Researcher: The target is a bacterial acyl carrier protein: MSDVAERVKKIVHDHLGVDEAKVVENASFIDDLGADSLDTVELVMAFEEEFGIEIPDDAAEKILTIKDAVTFIESQQ

The starting design is a 119-residue nanobody: QVQLQESGGGLVQAGGSLRLSCAASGSIDSRSLYGWYRQAPGKLRELVAAIGTSPFIGYADSVKGRFTISRDNAKNTVYLQMNSLKAEDTAVYYCNARALYDGRLDRYWGQGTQVTVSS

Predicted structure:
Amino acid sequence: MSDVAERVKKIVHDHLGVDEAKVVENASFIDDLGADSLDTVELVMAFEEEFGIEIPDDAAEKILTIKDAVTFIESQQ
Amino acid sequence: QVQLQESGGGLVQAGGSLRLSCAASGSIDSRSLYGWYRQAPGKLRELVAAIGTSPFIGYADSVKGRFTISRDNAKNTVYLQMNSLKAEDTAVYYCNARALYDGRLDRYWGQGTQVTVSS
């Protein structure tokens, strides 16, 4: 598992308060992890802060799963 | 520490209006996100309206066109204007803030204010 994937999963676990067993790559923030729309904005802000990046609105709209987040963040490395 | 205090709830006739306020005390970052949630007895808490830094504003489908969220940064206060109230809007309404504090995003909740809509 990549360093980015580990850090993304920790952020999702910490912010959504979900069981670590549920925090898997294909998990949808809304459908699988119970996030609402304010939660997803919070997650994007947390990713920007952790990785020192900026996530434009049109990219943020496409970040629906943990894998989506990891893929985007790795593309900014 | 951030503390949130809601006010403005009460009993109102169907079709009526109420304005809820949420005053934040303590140091709160201008990038803070706010949401109004509600919870009726025996139901899950649901996001009703959310406001962030420009231009983020969102509403639940059930309240679009009837509720308006706004913020006054000078007063550190968030409002929920509720018009055309229905019986199904009866719930405890909670203010929520998501704020950077000491380099971390944390969540803060108020104690809630009861809104009761009579038919």
């Amino acid at each position: 598992m990549s360093d980015v994937a580990e850090r993304v999963k920790k952020i999702v676990h910490d912010h959504l308060g979900v069981d670590e067993a549920k925090v898997v790559e294909n998990a949808s923030f809304i459908d699988d992890l119970g996030a609402d729309s304010l939660d997803t904005v919070e997650l994007v802000m947390a990713f920007e802060e952790e990785f020192g990046i900026e996530i434009p609105d049109d990219a943020a709209e496409k970040i629906l799963t943990i894998k989506d987040a990891v893929t985007f963040i790795e593309s900014q490395q | 520490q951030v503390q949130l205090q809601e006010s403005g709830g009460g009993l109102v006739q169907a079709g009526g209006s109420l304005r809820l306020s949420c005053a934040a005390s303590g140091s709160i970052d201008s990038r803070s996100l706010y949401g109004w949630y509600r919870q009726a007895p025996g139901k899950l808490r649901e996001l009703v309206a959310a406001i962030g830094t420009s231009p983020f504003i969102g509403y639940a489908d059930s309240v679009k066109g009837r509720f308006t969220i706004s913020r006054d940064n000078a007063k550190n206060t968030v409002y929920l204007q509720m018009n055309s109230l229905k019986a199904e809007d009866t719930a405890v309404y909670y203010c929520n803030a998501r704020a950077l504090y000491d380099g971390r995003l944390d969540r803060y909740w108020g104690q809630g204010t009861q809104v009761t809509v009579s038919s």

How does it sit?

Modeller: Every structure and outcome here is computed by a model, not measured. Numbering runs sequentially along each chain, with no antibody scheme.

The nanobody covers a mostly helical patch that mixes acidic and hydrophobic side chains. Its CDR3 residues Arg98 and Arg107 both form salt bridges with the target's Asp39 and Glu42. The binder's Leu33, Leu47, Ala50 and Arg98 surround the target's Leu38. At the edges, the binder's Tyr37 hydrogen-bonds to Asp36, Phe56 rests on Val41, and Leu105 lies against His15, Met45 and Ala46.

Researcher: The first step is R107L. Besides its salt bridges, Arg107 packs against the target's Glu42 and hydrogen-bonds to the backbone of His15. Would the mutation make this a poorer binder?

Modeller: Yes, a far poorer one in the prediction, with no reliable pose. Leucine offers neither charge nor a side-chain hydrogen bond, which probably leaves this acidic spot poorly matched.

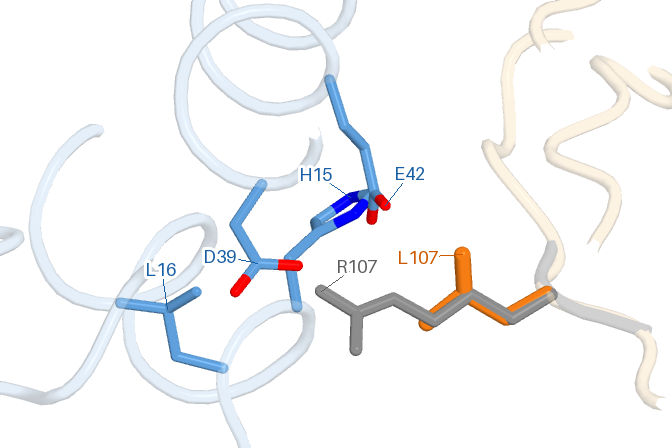
R107L overlaid on the parent's pose near the target's His15, Asp39 and Glu42, with the old side chain gray, the new one orange and target residues blue. Dashes in these pictures mark polar contacts in a single prediction; the discussion ignores those that don't recur across predictions.

Researcher: Judge L105N, which replaces the CDR3 leucine touching the target's His15, Met45 and Ala46. Does predicted binding drop?

Modeller: No, it holds steady, and the parent stays. Asn105 touches and hydrogen-bonds to His15, perhaps offsetting the lost contact with Met45 and Ala46.

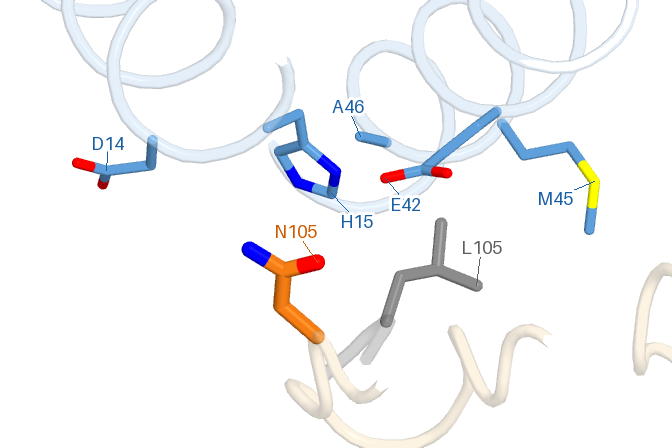
L105N beside the target's His15, Met45 and Ala46.

Researcher: Does R107Y, replacing the arginine that links the target's His15, Asp39 and Glu42, reduce affinity?

Modeller: Yes, predicted affinity decreases sharply, and the model cannot place the binder confidently. Tyrosine can hydrogen-bond, but its rigid, neutral ring seems a poor substitute for a flexible, charged chain.

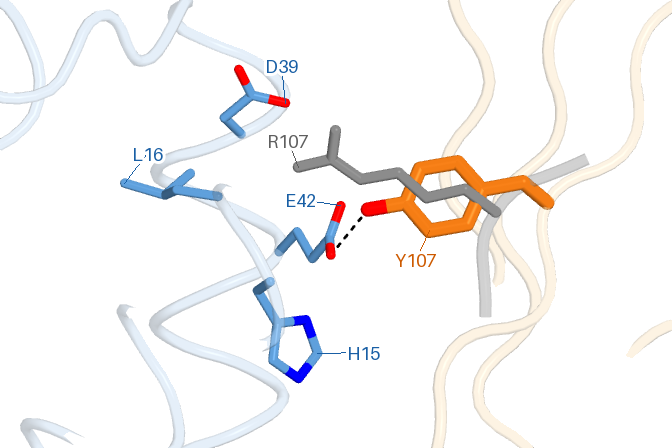
R107Y near the target's His15, Asp39 and Glu42.

Researcher: Gly35 in CDR1 only grazes the target's Leu38. Is G35V likely to make the binder stickier?

Modeller: No, it is predicted to be much less sticky, with no dependable pose. A branched side chain may crowd the space that receives Leu38.

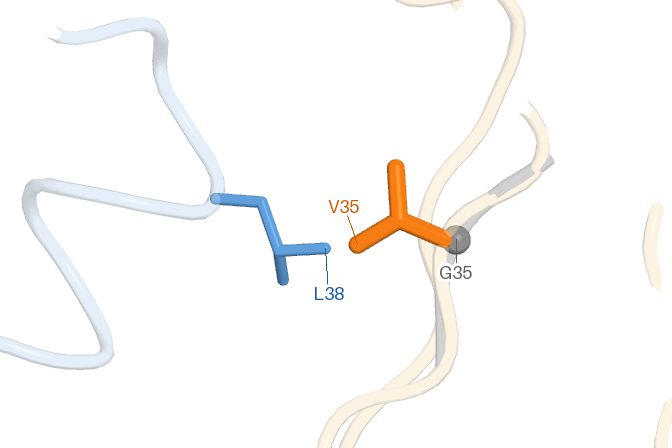
G35V overlaid on the parent's pose by the target's Leu38.

Researcher: Arg98 lies against the target's Leu38 and pairs with Asp39 and Glu42. How does R98Y change predicted affinity?

Modeller: It falls steeply, and no convincing complex emerges. The ring cannot form salt bridges and may fit badly here.

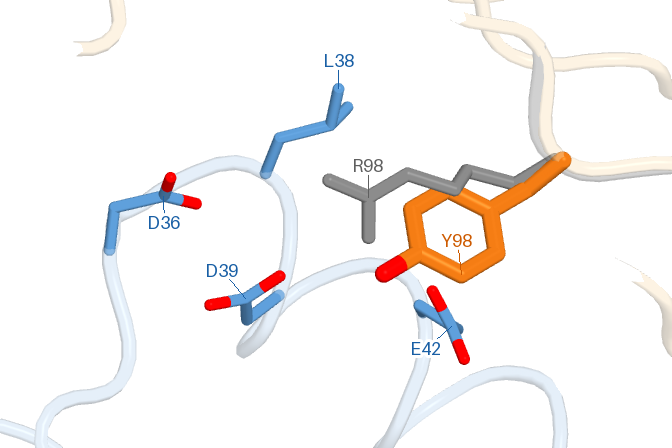
R98Y overlaid on the parent's pose near the target's Leu38, Asp39 and Glu42.

Researcher: Is R98K, changing that same salt-bridging arginine, deleterious?

Modeller: Yes, severely so in the model, which leaves the pose uncertain. Lysine keeps the charge, so arginine's shape probably matters: its broad guanidinium group can share hydrogen bonds between two carboxylates.

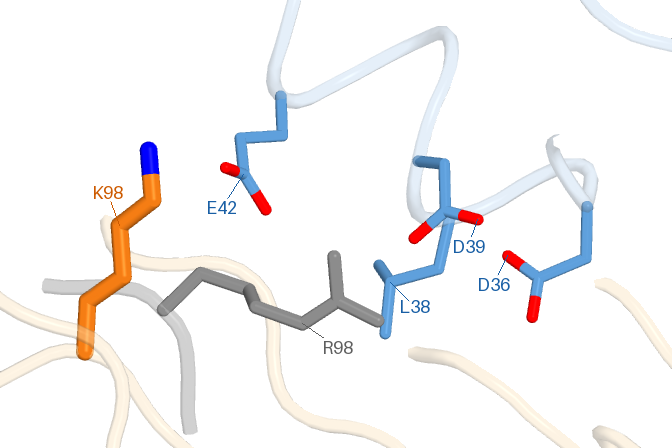
R98K overlaid on the parent's pose near the target's Asp39 and Glu42.

Researcher: Suppose Y34R were present. Tyr34, in CDR1, hardly contacts the target's Leu38. Would this be a poorer binder?

Modeller: Yes, a much poorer one is predicted, without a trustworthy pose. So little contact hardly explains that, though the ring may support the nanobody's own structure.

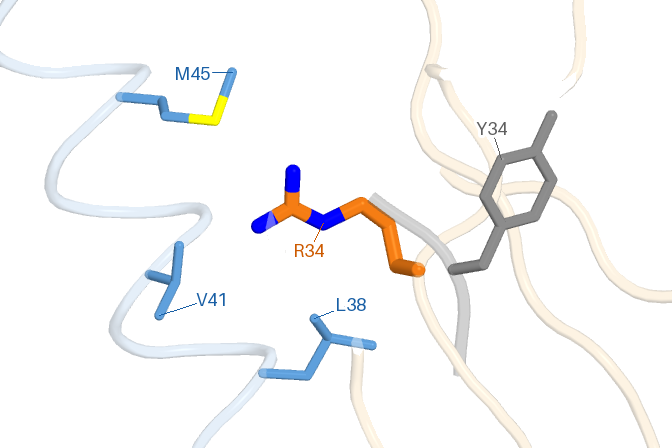
Y34R overlaid on the parent's pose near the target's Leu38, Val41 and Met45.

Researcher: Judge L33F. This CDR1 leucine nestles among the target's Leu38, Val41, Glu42 and Met45. Does binding drop?

Modeller: Yes, computed binding drops. Phe33 keeps the same partners, but other contacts shift. The binder's Tyr37 gains Leu38, Leu100 gains Met45, and Leu105 trades Ala46 for Glu42. The larger ring may nudge the binder out of its better fit.

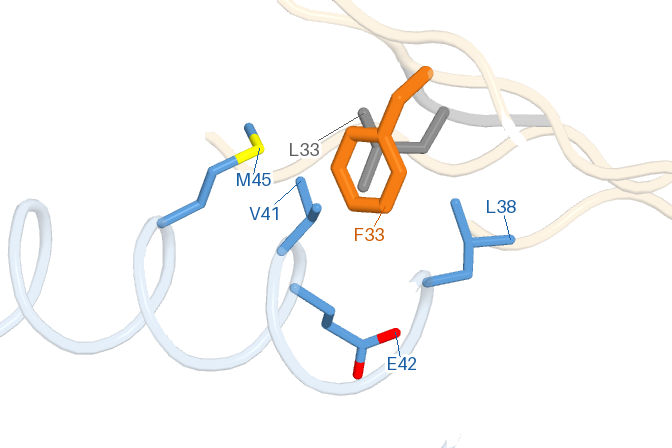
L33F among the target's Leu38, Val41, Glu42 and Met45.

Researcher: Does Y34F, at the tyrosine that just brushes the target's Leu38, reduce affinity?

Modeller: No, predicted affinity increases, and this variant becomes the parent. Phe34 barely reaches Leu38 either, so contacts don't explain the gain. Losing the hydroxyl may suit the ring's surroundings within the nanobody.

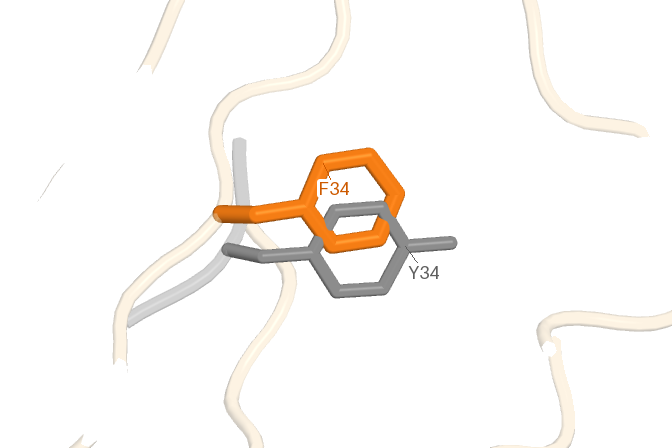
Y34F, with no target residue close enough to be drawn.

Researcher: In this parent, Arg107 still engages the target's Asp39, Glu42 and His15 backbone. Is R107Q likely to make it stickier?

Modeller: No, it is expected to be less sticky. Gln107 hydrogen-bonds to Glu42 but loses the salt bridges and the bond to His15. A flexible polar chain apparently does only part of arginine's job.

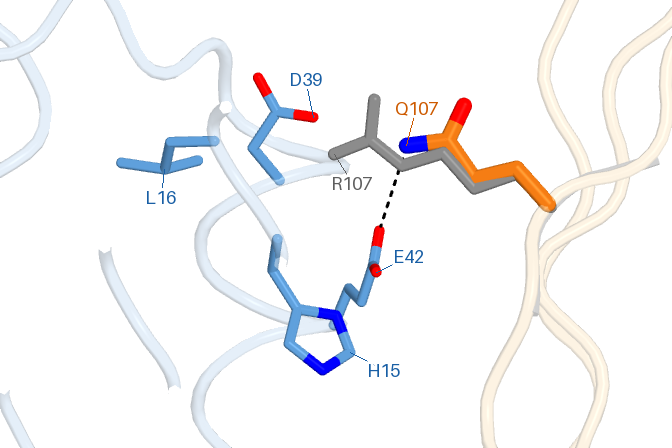
R107Q near the target's His15, Asp39 and Glu42.

Researcher: Describe the change in predicted affinity from R98H, at the arginine contacting the target's Leu38, Asp39 and Glu42.

Modeller: It falls a long way, with no settled pose. Histidine is shorter and mostly neutral, so it probably cannot span both acids.

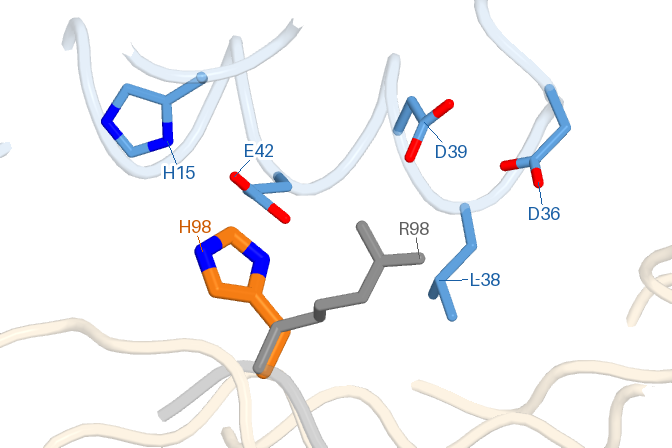
R98H overlaid on the parent's pose near the target's Leu38, Asp39 and Glu42.

Researcher: Phe56 in CDR2 rests on the target's Val41. Is F56Y deleterious?

Modeller: No, it is neutral in the prediction and is not carried forward. Tyr56 keeps the Val41 contact, and its hydroxyl seems to add little.

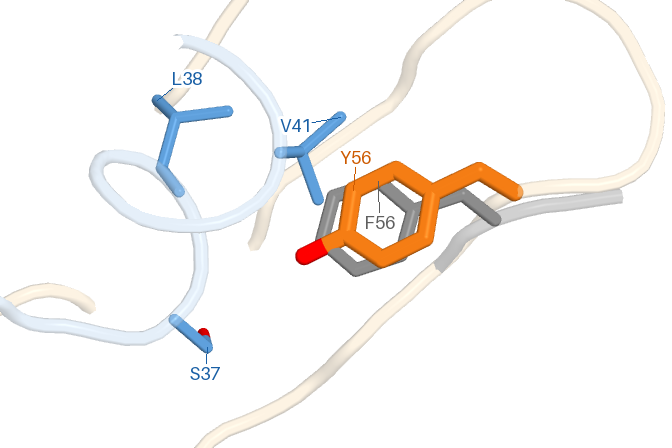
F56Y beside the target's Ser37, Leu38 and Val41.

Researcher: Suppose F34V replaced the ring that skims the target's Leu38. Would the binder be poorer?

Modeller: Yes, predicted to be poorer. Val34 has the same marginal contact. Taken with the arginine and tyrosine results, this suggests a preference for a large nonpolar side chain, perhaps for internal packing.

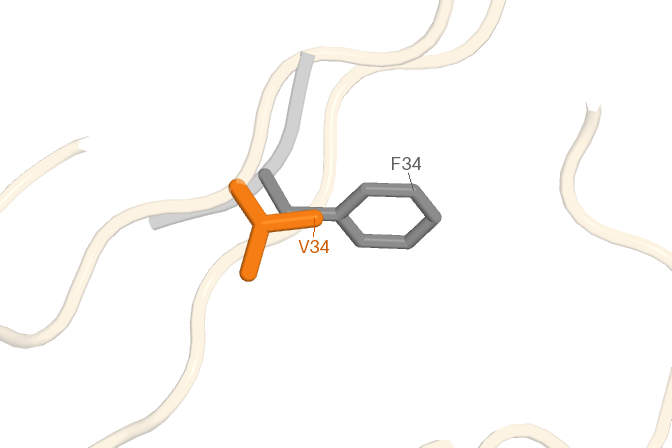
F34V, with no target residue near enough to appear.

Researcher: Judge R98V, again at the arginine on the target's Leu38, Asp39 and Glu42. Does binding drop?

Modeller: Yes, modelled binding drops, though a pose survives. Val98 only packs against Glu42. The binder's Leu33 also loses Leu38, and Arg107 loses its bond to His15, so Arg98 may help seat its neighbours. The contacts don't show why valine keeps a pose when lysine, histidine and tyrosine do not.

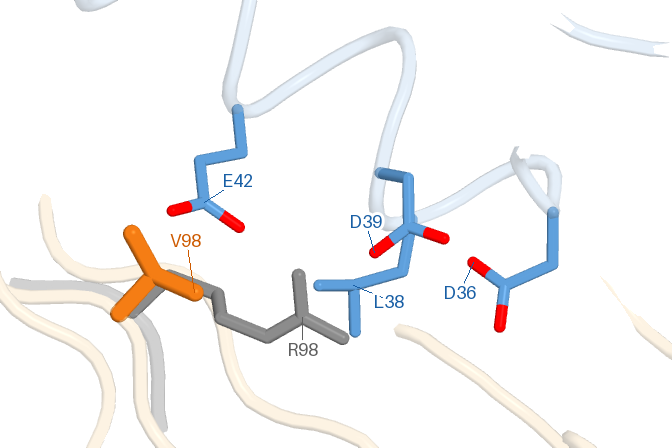
R98V near the target's Leu38, Asp39 and Glu42.

Researcher: Does G35P, at the glycine just within reach of the target's Leu38, reduce affinity?

Modeller: Yes, predicted affinity decreases greatly, and the placement is unreliable. Like valine, proline adds bulk where there may be no room, and it could also distort the backbone.

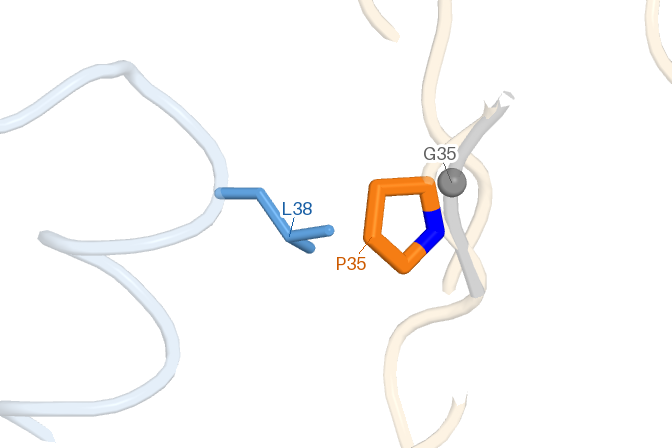
G35P overlaid on the parent's pose by the target's Leu38.

Researcher: Asn96, at the base of CDR3, scarcely meets the target's Leu38. Is N96I likely to make the binder stickier?

Modeller: No, far less sticky by the model's estimate, with no credible pose. The contacts give no clear reason, though isoleucine might crowd Leu38 or disturb the loop's support.

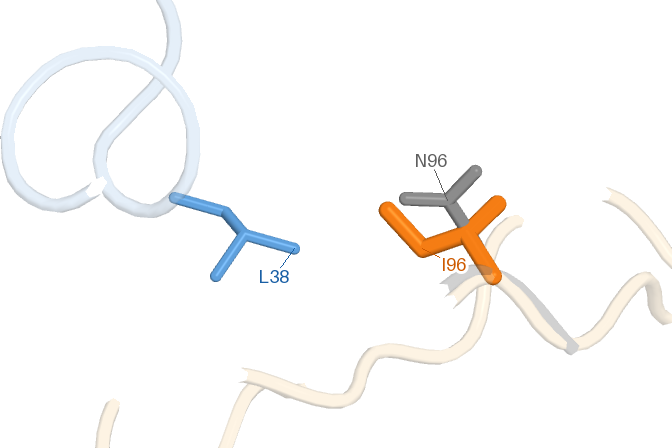
N96I overlaid on the parent's pose by the target's Leu38.

Researcher: In the current parent, Leu105 touches the target's His15, Glu42, Met45 and Ala46. How does L105F change predicted affinity?

Modeller: It rises, and the mutation is kept. Phe105 retains His15, Glu42 and Met45 but loses Ala46. It gains no partners, so the ring may simply fit histidine and methionine better. Since asparagine was tolerated, hydrophobicity alone is unlikely to be the explanation.

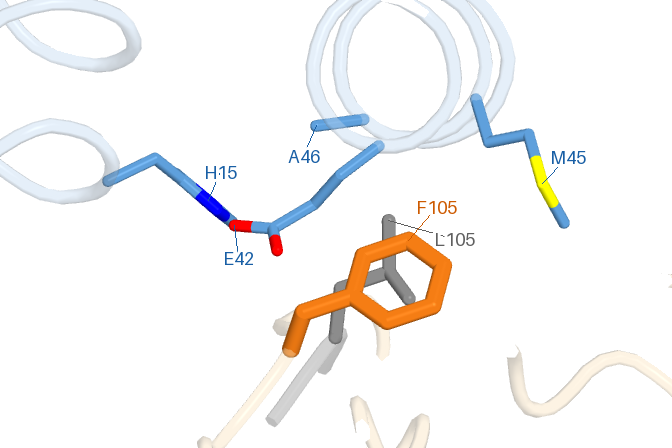
L105F among the target's His15, Glu42, Met45 and Ala46.

Researcher: Which design is best overall?

Modeller: Y34F/L105F, which is predicted to bind better than the start: QVQLQESGGGLVQAGGSLRLSCAASGSIDSRSLFGWYRQAPGKLRELVAAIGTSPFIGYADSVKGRFTISRDNAKNTVYLQMNSLKAEDTAVYYCNARALYDGRFDRYWGQGTQVTVSS

Its modelled interface is moderately confident. It also shows the binder's Arg31 forming a salt bridge with the target's Glu49, and Leu100 packing against that same residue.

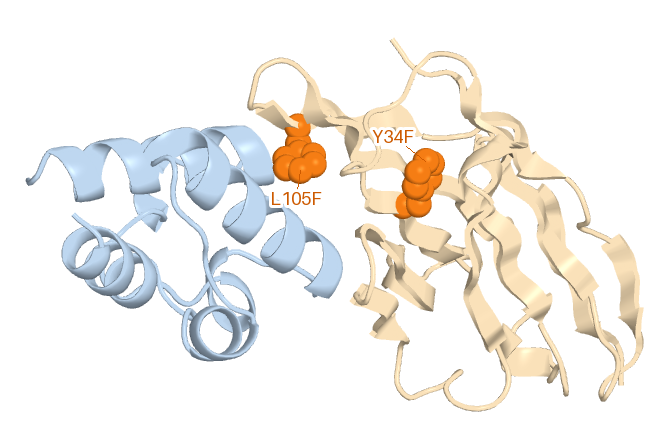
The final complex, with the target pale blue, the binder pale orange and the Y34F/L105F side chains as orange spheres.

Researcher: What does this target want from a binder?

Modeller: The predictions favor arginine at binder positions 98 and 107, facing the target's Asp39 and Glu42. Every replacement tried fares worse, even lysine at 98.

Around the target's Leu38, they favor leucine over phenylalanine at 33, and disfavor valine or proline for Gly35 and isoleucine for Asn96. The binder's Tyr37, Leu47 and Ala50 also line this region but are untested.

Phenylalanine is preferred at 105, against the target's His15 and Met45, while either phenylalanine or tyrosine serves at 56, on Val41. At 34, the predictions favor phenylalanine and argue against valine or arginine, so even a position that barely meets the target should not be assumed free to change.